# Mutations in a minibinder against a Mut7-C RNAse domain

The starting design is a 64-residue minibinder with three helices and a short strand, modelled against a Mut7-C RNAse domain-containing protein from Candidatus Cloacimonadota.

Target: MEKNRVELTPKFTLTEDLGKLAKLLRMLGYDAAIYKSVNLFTIIRIAKKERRIFVTRSQKKVKSNQKFSRILIKSENHLEQLREMKDYIRLNEEHIFTRCIICNKLLFDISKNKIIDLIPEFIYQNHSNFKVCRKCGKIFWKGTHYQNMKAELIKMFFYK

Starting design: MPESPIERFLRENGMTSDEFMEGLVMPVDVRLPPEERARRLRAYARRMARIARVARARRRRRRR

In silico complex, binder last:
Amino acid sequence: MEKNRVELTPKFTLTEDLGKLAKLLRMLGYDAAIYKSVNLFTIIRIAKKERRIFVTRSQKKVKSNQKFSRILIKSENHLEQLREMKDYIRLNEEHIFTRCIICNKLLFDISKNKIIDLIPEFIYQNHSNFKVCRKCGKIFWKGTHYQNMKAELIKMFFYK
Amino acid sequence: MPESPIERFLRENGMTSDEFMEGLVMPVDVRLPPEERARRLRAYARRMARIARVARARRRRRRR
Repeated sequence: MEKNRVELTPKFTLTEDLGKLAKLLRMLGYDAAIYKSVNLFTIIRIAKKERRIFVTRSQKKVKSNQKFSRILIKSENHLEQLREMKDYIRLNEEHIFTRCIICNKLLFDISKNKIIDLIPEFIYQNHSNFKVCRKCGKIFWKGTHYQNMKAELIKMFFYK
Repeated sequence: MPESPIERFLRENGMTSDEFMEGLVMPVDVRLPPEERARRLRAYARRMARIARVARARRRRRRR
């Protein structure tokens, strides 16, 4: 009945060397998995089964005639890496701040009353929208420059 | 290769990509001792204040 509008597509699997890119994708609301201590062939098999796009910096891992989507990342700069993916992602304001950048799980709203003893009063008094990751327990809020940084991300996706 | 718009923005504001991310979403690790959480949040506040000062200075220079 409900559309899956909260869950963005596509989903991604990234190699371990793209940890900060994965965090950026999660910040935008995308499911972006990294599987540690797992060989390459197993990672690719999981990505195919879960209909994930495989993202890597290694040309070897991209070269073969393959039957699933792959993305080769060239830049060292994490924000430029995100721009390299612009044809596969969209910046949608409703999906920013919806996923744990650490655990890759969806975030849930949490009332200020439940966290008043967990964060400094200055933060509690100056912010109104808090979310929690139920896996790691971290509390998240919008950063001090949220509107300005969001505007810069929008500019990045409209140029080139 | 020409500098991309986001690379230019980071350079002109003296900002790292990590600081850009902190400007969007800030996590707090409640498992840290309260004193350590406070120290990290003060360091965050200093980084954000520096970014704001650089942005204000850039606007003043452009007006000349």

Its first two helices rest against the target's helices, its strand pairs with target Ile139 and Trp141, and its third helix runs past target Pro120, Thr144 and His145. All structures and binding outcomes here are computational estimates, and none has been measured. Each round mutates the parent, the best design so far, and mutated positions always belong to the binder.

## Round 1

Tyrosine stands in place of Gly23, whose backbone hydrogen-bonds to target His145 and Tyr146, and phenylalanine in place of Arg37, which bonds to the backbone of target Leu118. Once these mutations are made, the binder is predicted to grip far more loosely than the parent. No reliable pose emerges, possibly because a ring at 23 obstructs the close backbone approach.

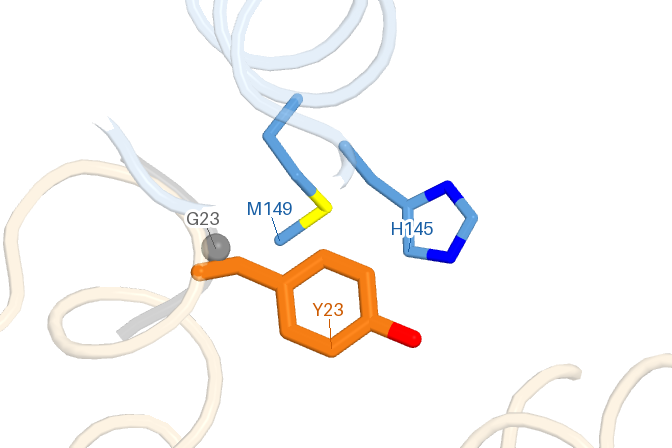
Tyrosine in place of Gly23 near target His145 and Met149, with the old residue gray, the new orange and the target blue. Only one of the repeated predictions is pictured each time, with dashes for its possible hydrogen bonds; a bond that most other predictions lack is treated as absent in the text.

## Round 2

Isoleucine goes in place of Val25, which contacts target Met27, Phe97 and Phe140, and valine in place of Pro27, which touches Phe140. Predicted binding goes up, and this becomes the parent. Ile25 keeps the same partners, while Val27 adds target Lys138. Fuller packing or valine's preference for strands could be responsible.

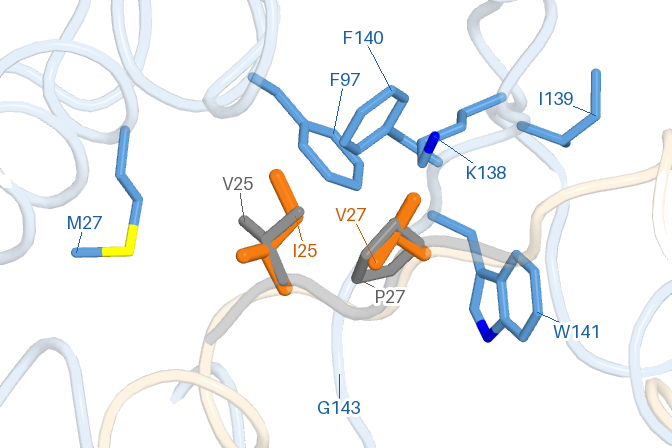
Isoleucine in place of Val25 and valine in place of Pro27, with target Met27, Phe97, Lys138 and Phe140.

## Round 3

Tryptophan is put in place of Val27, which lies against target Lys138 and Phe140. Computed affinity turns out higher, and the mutation is kept. The indole also reaches target Ile101, probably covering nonpolar surface that valine leaves exposed.

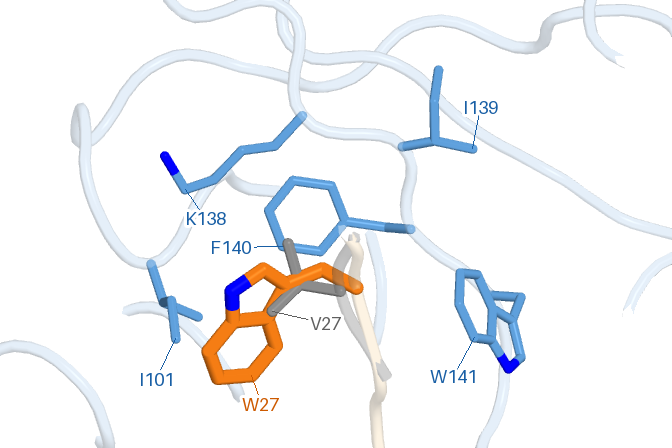
Tryptophan in place of Val27, with target Ile101, Lys138 and Phe140.

## Round 4

Lysine appears in place of Trp27, which covers target Ile101, Lys138 and Phe140, and alanine in place of Val30, which touches target Leu118 and Ile139. The pair is expected to weaken binding. Lys27 trades Ile101 for Ile102, and Ala30 loses Ile139. Reduced nonpolar cover, or a positive charge beside Lys138, may be the cost.

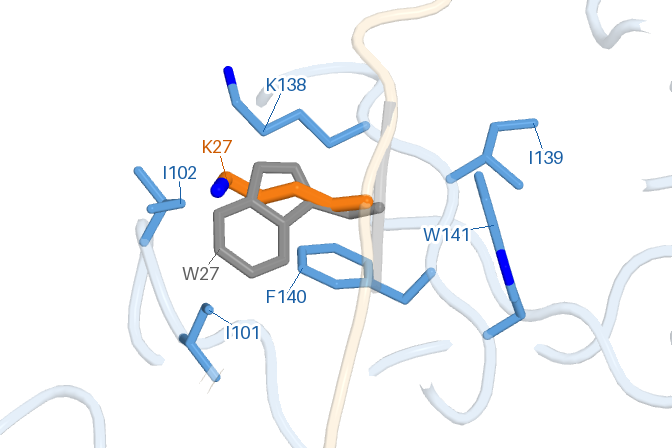
Lysine in place of Trp27, with target Ile101, Ile102, Lys138 and Phe140.

## Round 5

Alanine is used in place of Ser17, which hydrogen-bonds to target His78, and tyrosine in place of Trp27, on the target's Ile101 patch. Calculations indicate that the pair is about neutral toward complex formation, so the parent stays. Ala17 retains packing without the bond, and Tyr27 adds target Ile102, suggesting that either ring suits this patch.

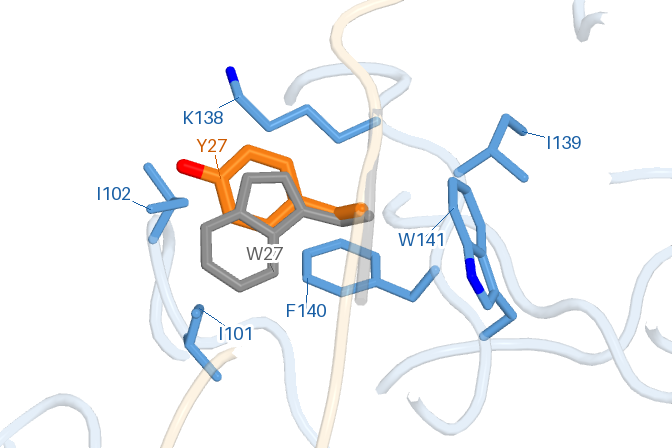
Tyrosine in place of Trp27, with target Ile101, Ile102, Lys138 and Phe140.

## Round 6

This round has tyrosine in place of Phe9 and isoleucine in place of Phe20, both contacting target Met149 and Glu152. It also has tryptophan in place of the backbone-bonded Gly23 and serine in place of Ala52, which grazes target His145. The modelled grip is far looser than the parent's. Ser52 bonds to His145, but Tyr9 loses Met149, Ile20 loses Glu152 and target Leu153, and Trp23 lacks glycine's backbone bonds. Bulk at 23 may push the chains apart.

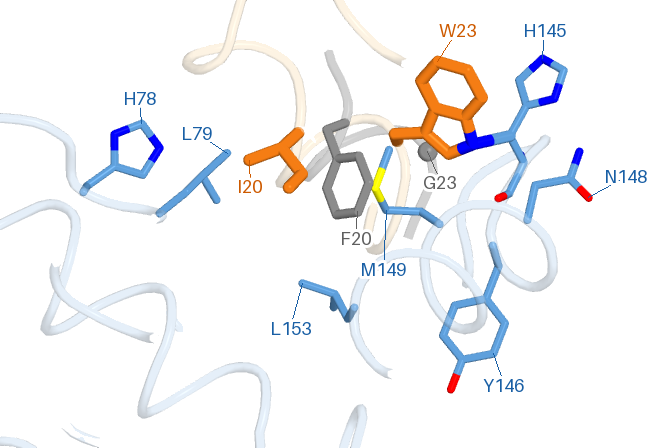
Tryptophan in place of Gly23 and isoleucine in place of Phe20, with target Leu79, His145, Tyr146 and Met149.

## Round 7

Phenylalanine stands in place of Ile6, which touches target Leu79 and Met156, and alanine in place of the backbone-bonded Gly23. Aspartate goes in place of Leu24, nestled among target Met27, Tyr146 and Leu153, and arginine in place of Tyr44, which bonds to target Thr144. Predicted binding falls sharply. No dependable pose is found, and burying a charge at 24 is one plausible cause.

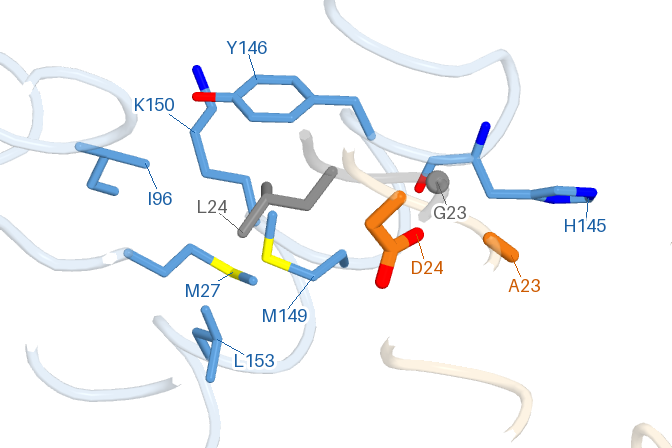
Aspartate in place of Leu24 and alanine in place of Gly23, with target Met27, His145, Tyr146 and Leu153.

## Round 8

The mutations are alanine in place of Ser17 (bonded to target His78), valine in place of Trp27 (on target Ile101), serine in place of Val28 (on target Trp141) and aspartate in place of Ala52 (near target His145). Computed affinity turns out much lower. Strand pairing survives and Asp52 bonds to His145, but Ile101 is uncovered and the third helix loses packing. Reversing round 3 probably accounts for part of the drop.

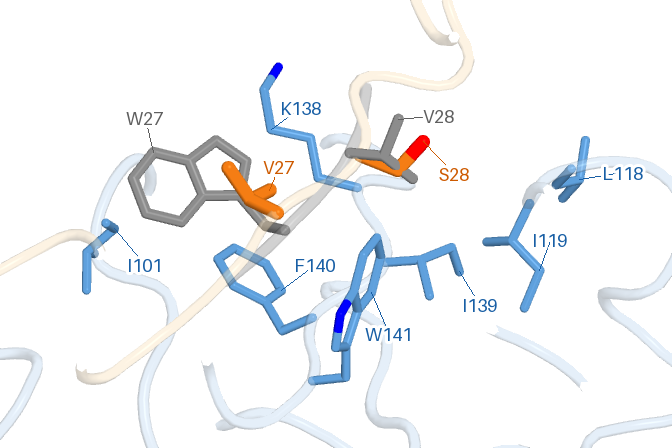
Valine in place of Trp27 and serine in place of Val28, with target Ile101, Ile139, Phe140 and Trp141.

## Round 9

Valine returns in place of Ile25, which contacts target Met27 and Phe97, with leucine in place of Met48, which touches target Thr144 and His145. These are expected to weaken binding. Val25 keeps its partners and adds target Phe140, but Leu48 loses His145 and binder Tyr44 loses its bonds to Thr144, hinting at a displaced third helix.

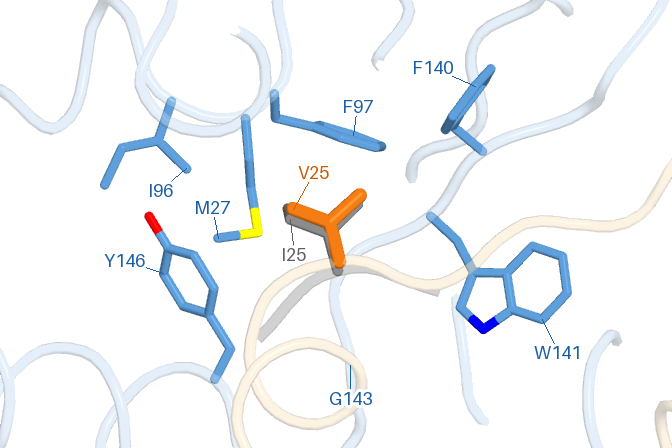
Valine in place of Ile25, with target Met27, Phe97 and Phe140.

## Round 10

Glutamine is put in place of Leu24, in the target's pocket by Met27 and Leu153, and isoleucine in place of Arg42, which rests on target Phe122. Calculations indicate that the pair strongly disfavors complex formation. The pose is too uncertain to interpret, though the result fits a pocket that rejects polar groups.

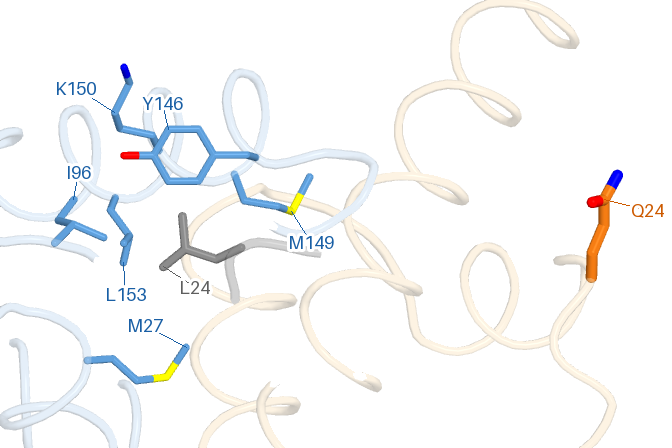
Glutamine in place of Leu24, laid onto the parent's pose, with target Met27, Tyr146 and Leu153.

## Round 11

Tyrosine goes in place of Ile51, which touches target His145. The binder is predicted to grip about as tightly as the parent, which is retained. The ring adds target Met149, but that contact apparently contributes little.

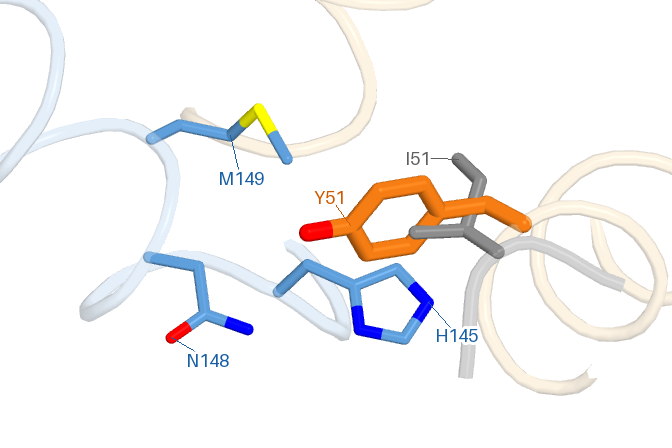
Tyrosine in place of Ile51, with target His145 and Met149.

## Round 12

Isoleucine appears in place of both Leu10, which grazes target Leu79, and Phe20, on target Met149, Glu152 and Leu153. Tyrosine stands in place of Met26, on target Trp141, and glutamine in place of Leu41, on target Pro120, Phe122, Ile123 and Trp141. Modelled binding goes down. Both isoleucines touch Leu79 and Tyr26 keeps the strand pairing, but Ile20 loses Glu152 and Gln41 loses Phe122 and Ile123. An amide may suit that nonpolar patch poorly.

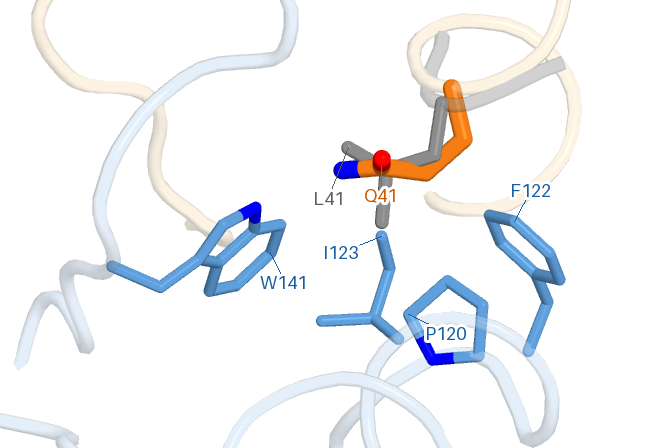
Glutamine in place of Leu41, with target Pro120, Phe122, Ile123 and Trp141.

## Round 13

Asparagine is used in place of Ile25, against target Met27 and Phe97, and isoleucine in place of Val28, which pairs with target Ile139. Predicted affinity turns out far lower. Ile28 preserves valine's contacts whereas Asn25 loses Met27, making polarity at 25 the likelier cause.

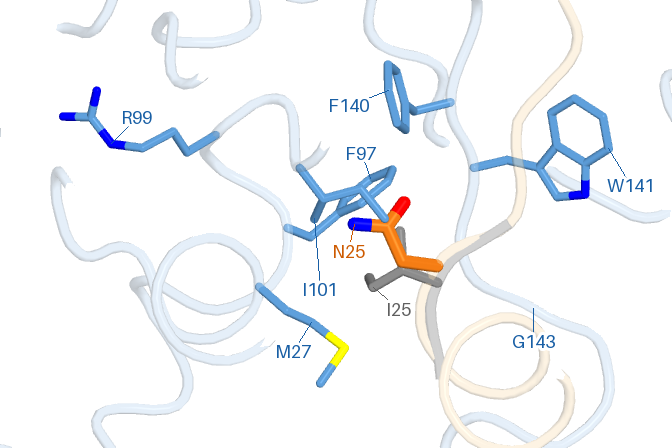
Asparagine in place of Ile25, with target Met27 and Phe97.

## Round 14

The mutations are leucine in place of Met21 and alanine in place of Ile25 (both on target Met27), valine in place of Trp27 (on target Ile101) and proline in place of Val30 (on target Leu118 and Ile139). They are expected to weaken binding greatly. Leu21 loses Met27, Val27 loses Ile101, and Pro30 trades Ile139 for target Gly137. Ala25 keeps its partners with less bulk, so thinner packing overall seems likely.

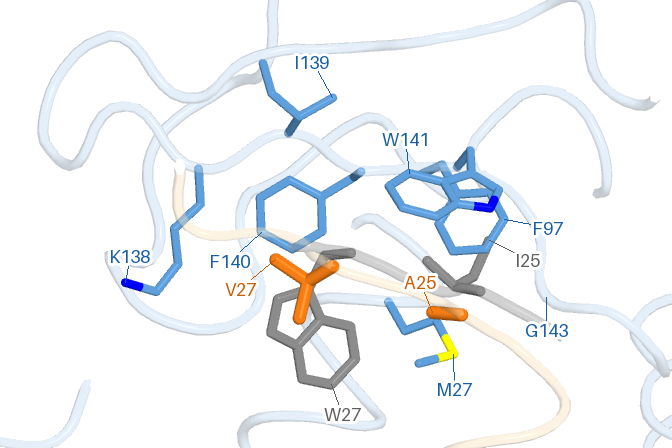
Alanine in place of Ile25 and valine in place of Trp27, with target Met27, Phe97, Lys138 and Phe140.

## Round 15

Alanine stands in place of Pro2 (no lasting contact), phenylalanine in place of Leu24 (in the target's Met27 pocket), tyrosine in place of Trp27 (on target Ile101) and serine in place of Ala52 (near target His145). Calculations indicate that the set favors complex formation, and it becomes the parent. Phe24 additionally reaches target Leu28 and Ile96, Tyr27 adds target Ile102, and Ser52 bonds to His145. A better-filled pocket is plausible, though no mutation is isolated.

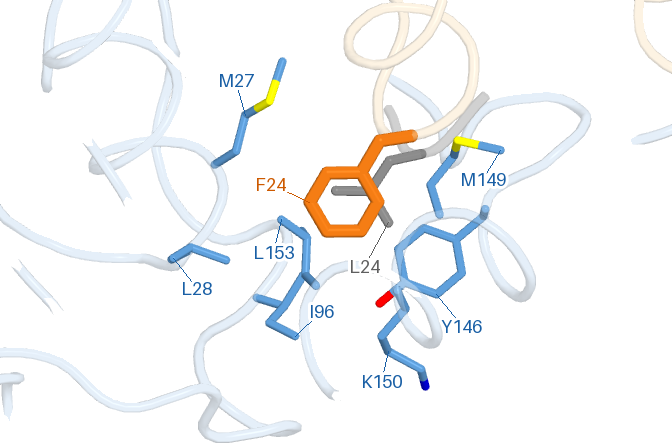
Phenylalanine in place of Leu24, with target Met27, Leu28, Ile96, Tyr146 and Leu153.

## Round 16

Aspartate goes in place of Ser4, which bonds to target Glu80, and glutamate in place of Tyr44, which touches target Ile123 and bonds to Thr144. The modelled grip is looser than the parent's. Asp4 forms a salt bridge with target Arg83, but Glu44 holds no stable contact and binder Gly23 loses its bond to target His145. These losses may outweigh the bridge.

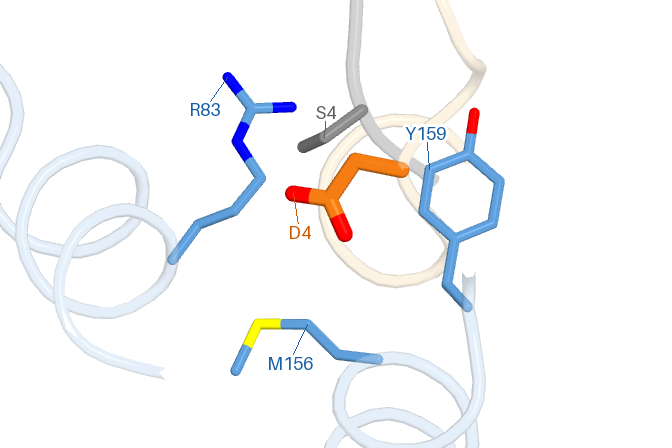
Aspartate in place of Ser4, with the parent laid onto the new pose, near target Arg83, Met156 and Tyr159.

## Round 17

Threonine is put in place of Ile25, which contacts target Met27 and Phe97. Predicted binding goes down. Thr25 retains only Phe97. Since both residues are beta-branched, threonine's smaller size and hydroxyl probably explain the loss.

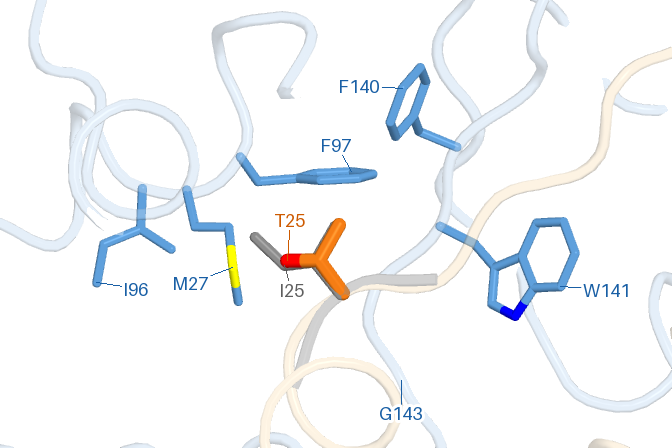
Threonine in place of Ile25, with target Met27 and Phe97.

## Round 18

This round has valine in place of Leu10 (on target Leu79), phenylalanine in place of Ile25 (on target Met27 and Phe97), glutamate in place of Asp29 (salt-bridged to target Lys138) and glutamine in place of Ala38 (grazing target Pro120). Computed affinity turns out much lower. The bridge persists, but Val10 and Gln38 make little contact. Phe25 reaches target Ile96 while binder Phe24 loses target Leu28, so the adjacent rings may crowd each other.

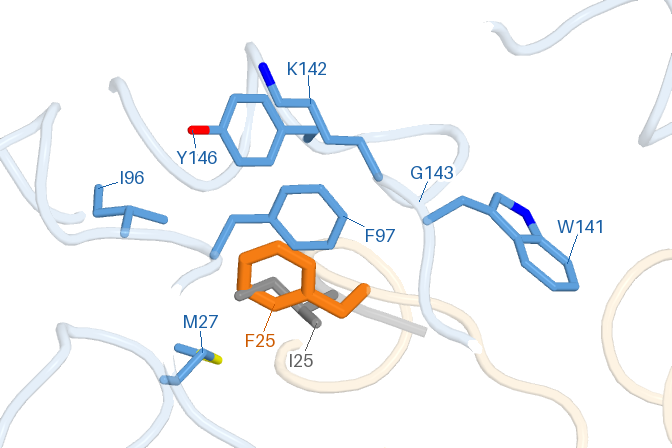
Phenylalanine in place of Ile25, with target Met27, Ile96 and Phe97.

## Round 19

Phenylalanine appears in place of Ile6 and tyrosine in place of Leu10, both contacting target Leu79. Tyrosine also goes in place of Met26, on target Trp141, and leucine in place of Tyr44, bonded to target Thr144. The set is expected to weaken binding substantially. Tyr26 takes over the bonds to Thr144, but Leu44 and Tyr10 disengage and Phe6 leaves Leu79 for target Arg83. The first helix probably sits less well.

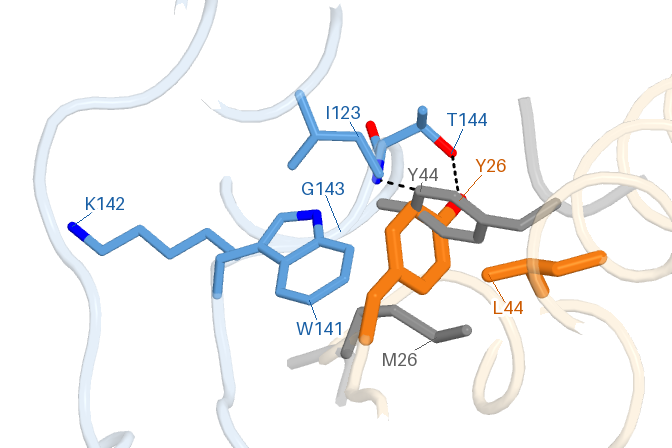
Tyrosine in place of Met26 and leucine in place of Tyr44, with target Ile123, Trp141 and Thr144.

## What the predictions favor

The best design comes from round 15 and carries Ala2, Phe24, Ile25, Tyr27 and Ser52. It is predicted to bind far better than the start, with a confidently modelled interface.

Final design: MAESPIERFLRENGMTSDEFMEGFIMYVDVRLPPEERARRLRAYARRMARISRVARARRRRRRR

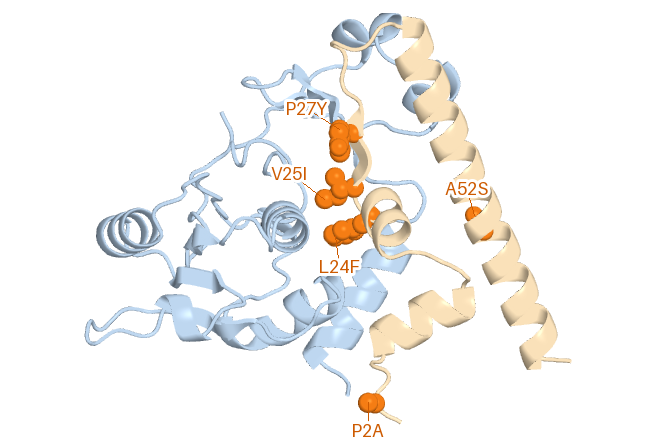
The final complex, with the target pale blue, the binder pale orange and side chains that differ from the start as orange spheres.

The predictions favor nonpolar packing around a strand that pairs with the target through binder positions 26 and 28. Position 24 suits phenylalanine or leucine in the pocket by target Met27 and Leu153. Position 25 suits isoleucine against target Met27 and Phe97, and position 27 an aromatic ring reaching target Ile101. Single mutations support the choices at 25 and 27.

Evidence from combined mutations favors keeping binder Gly23 for its close backbone approach, Ile6, Leu10 and Phe20 against target Leu79, and Leu41, Tyr44 and Met48 along the third helix. The predictions argue against any side chain at 23, polar residues at 24 or 25, a small residue at 27, and giving up established packing for a new hydrogen bond or salt bridge.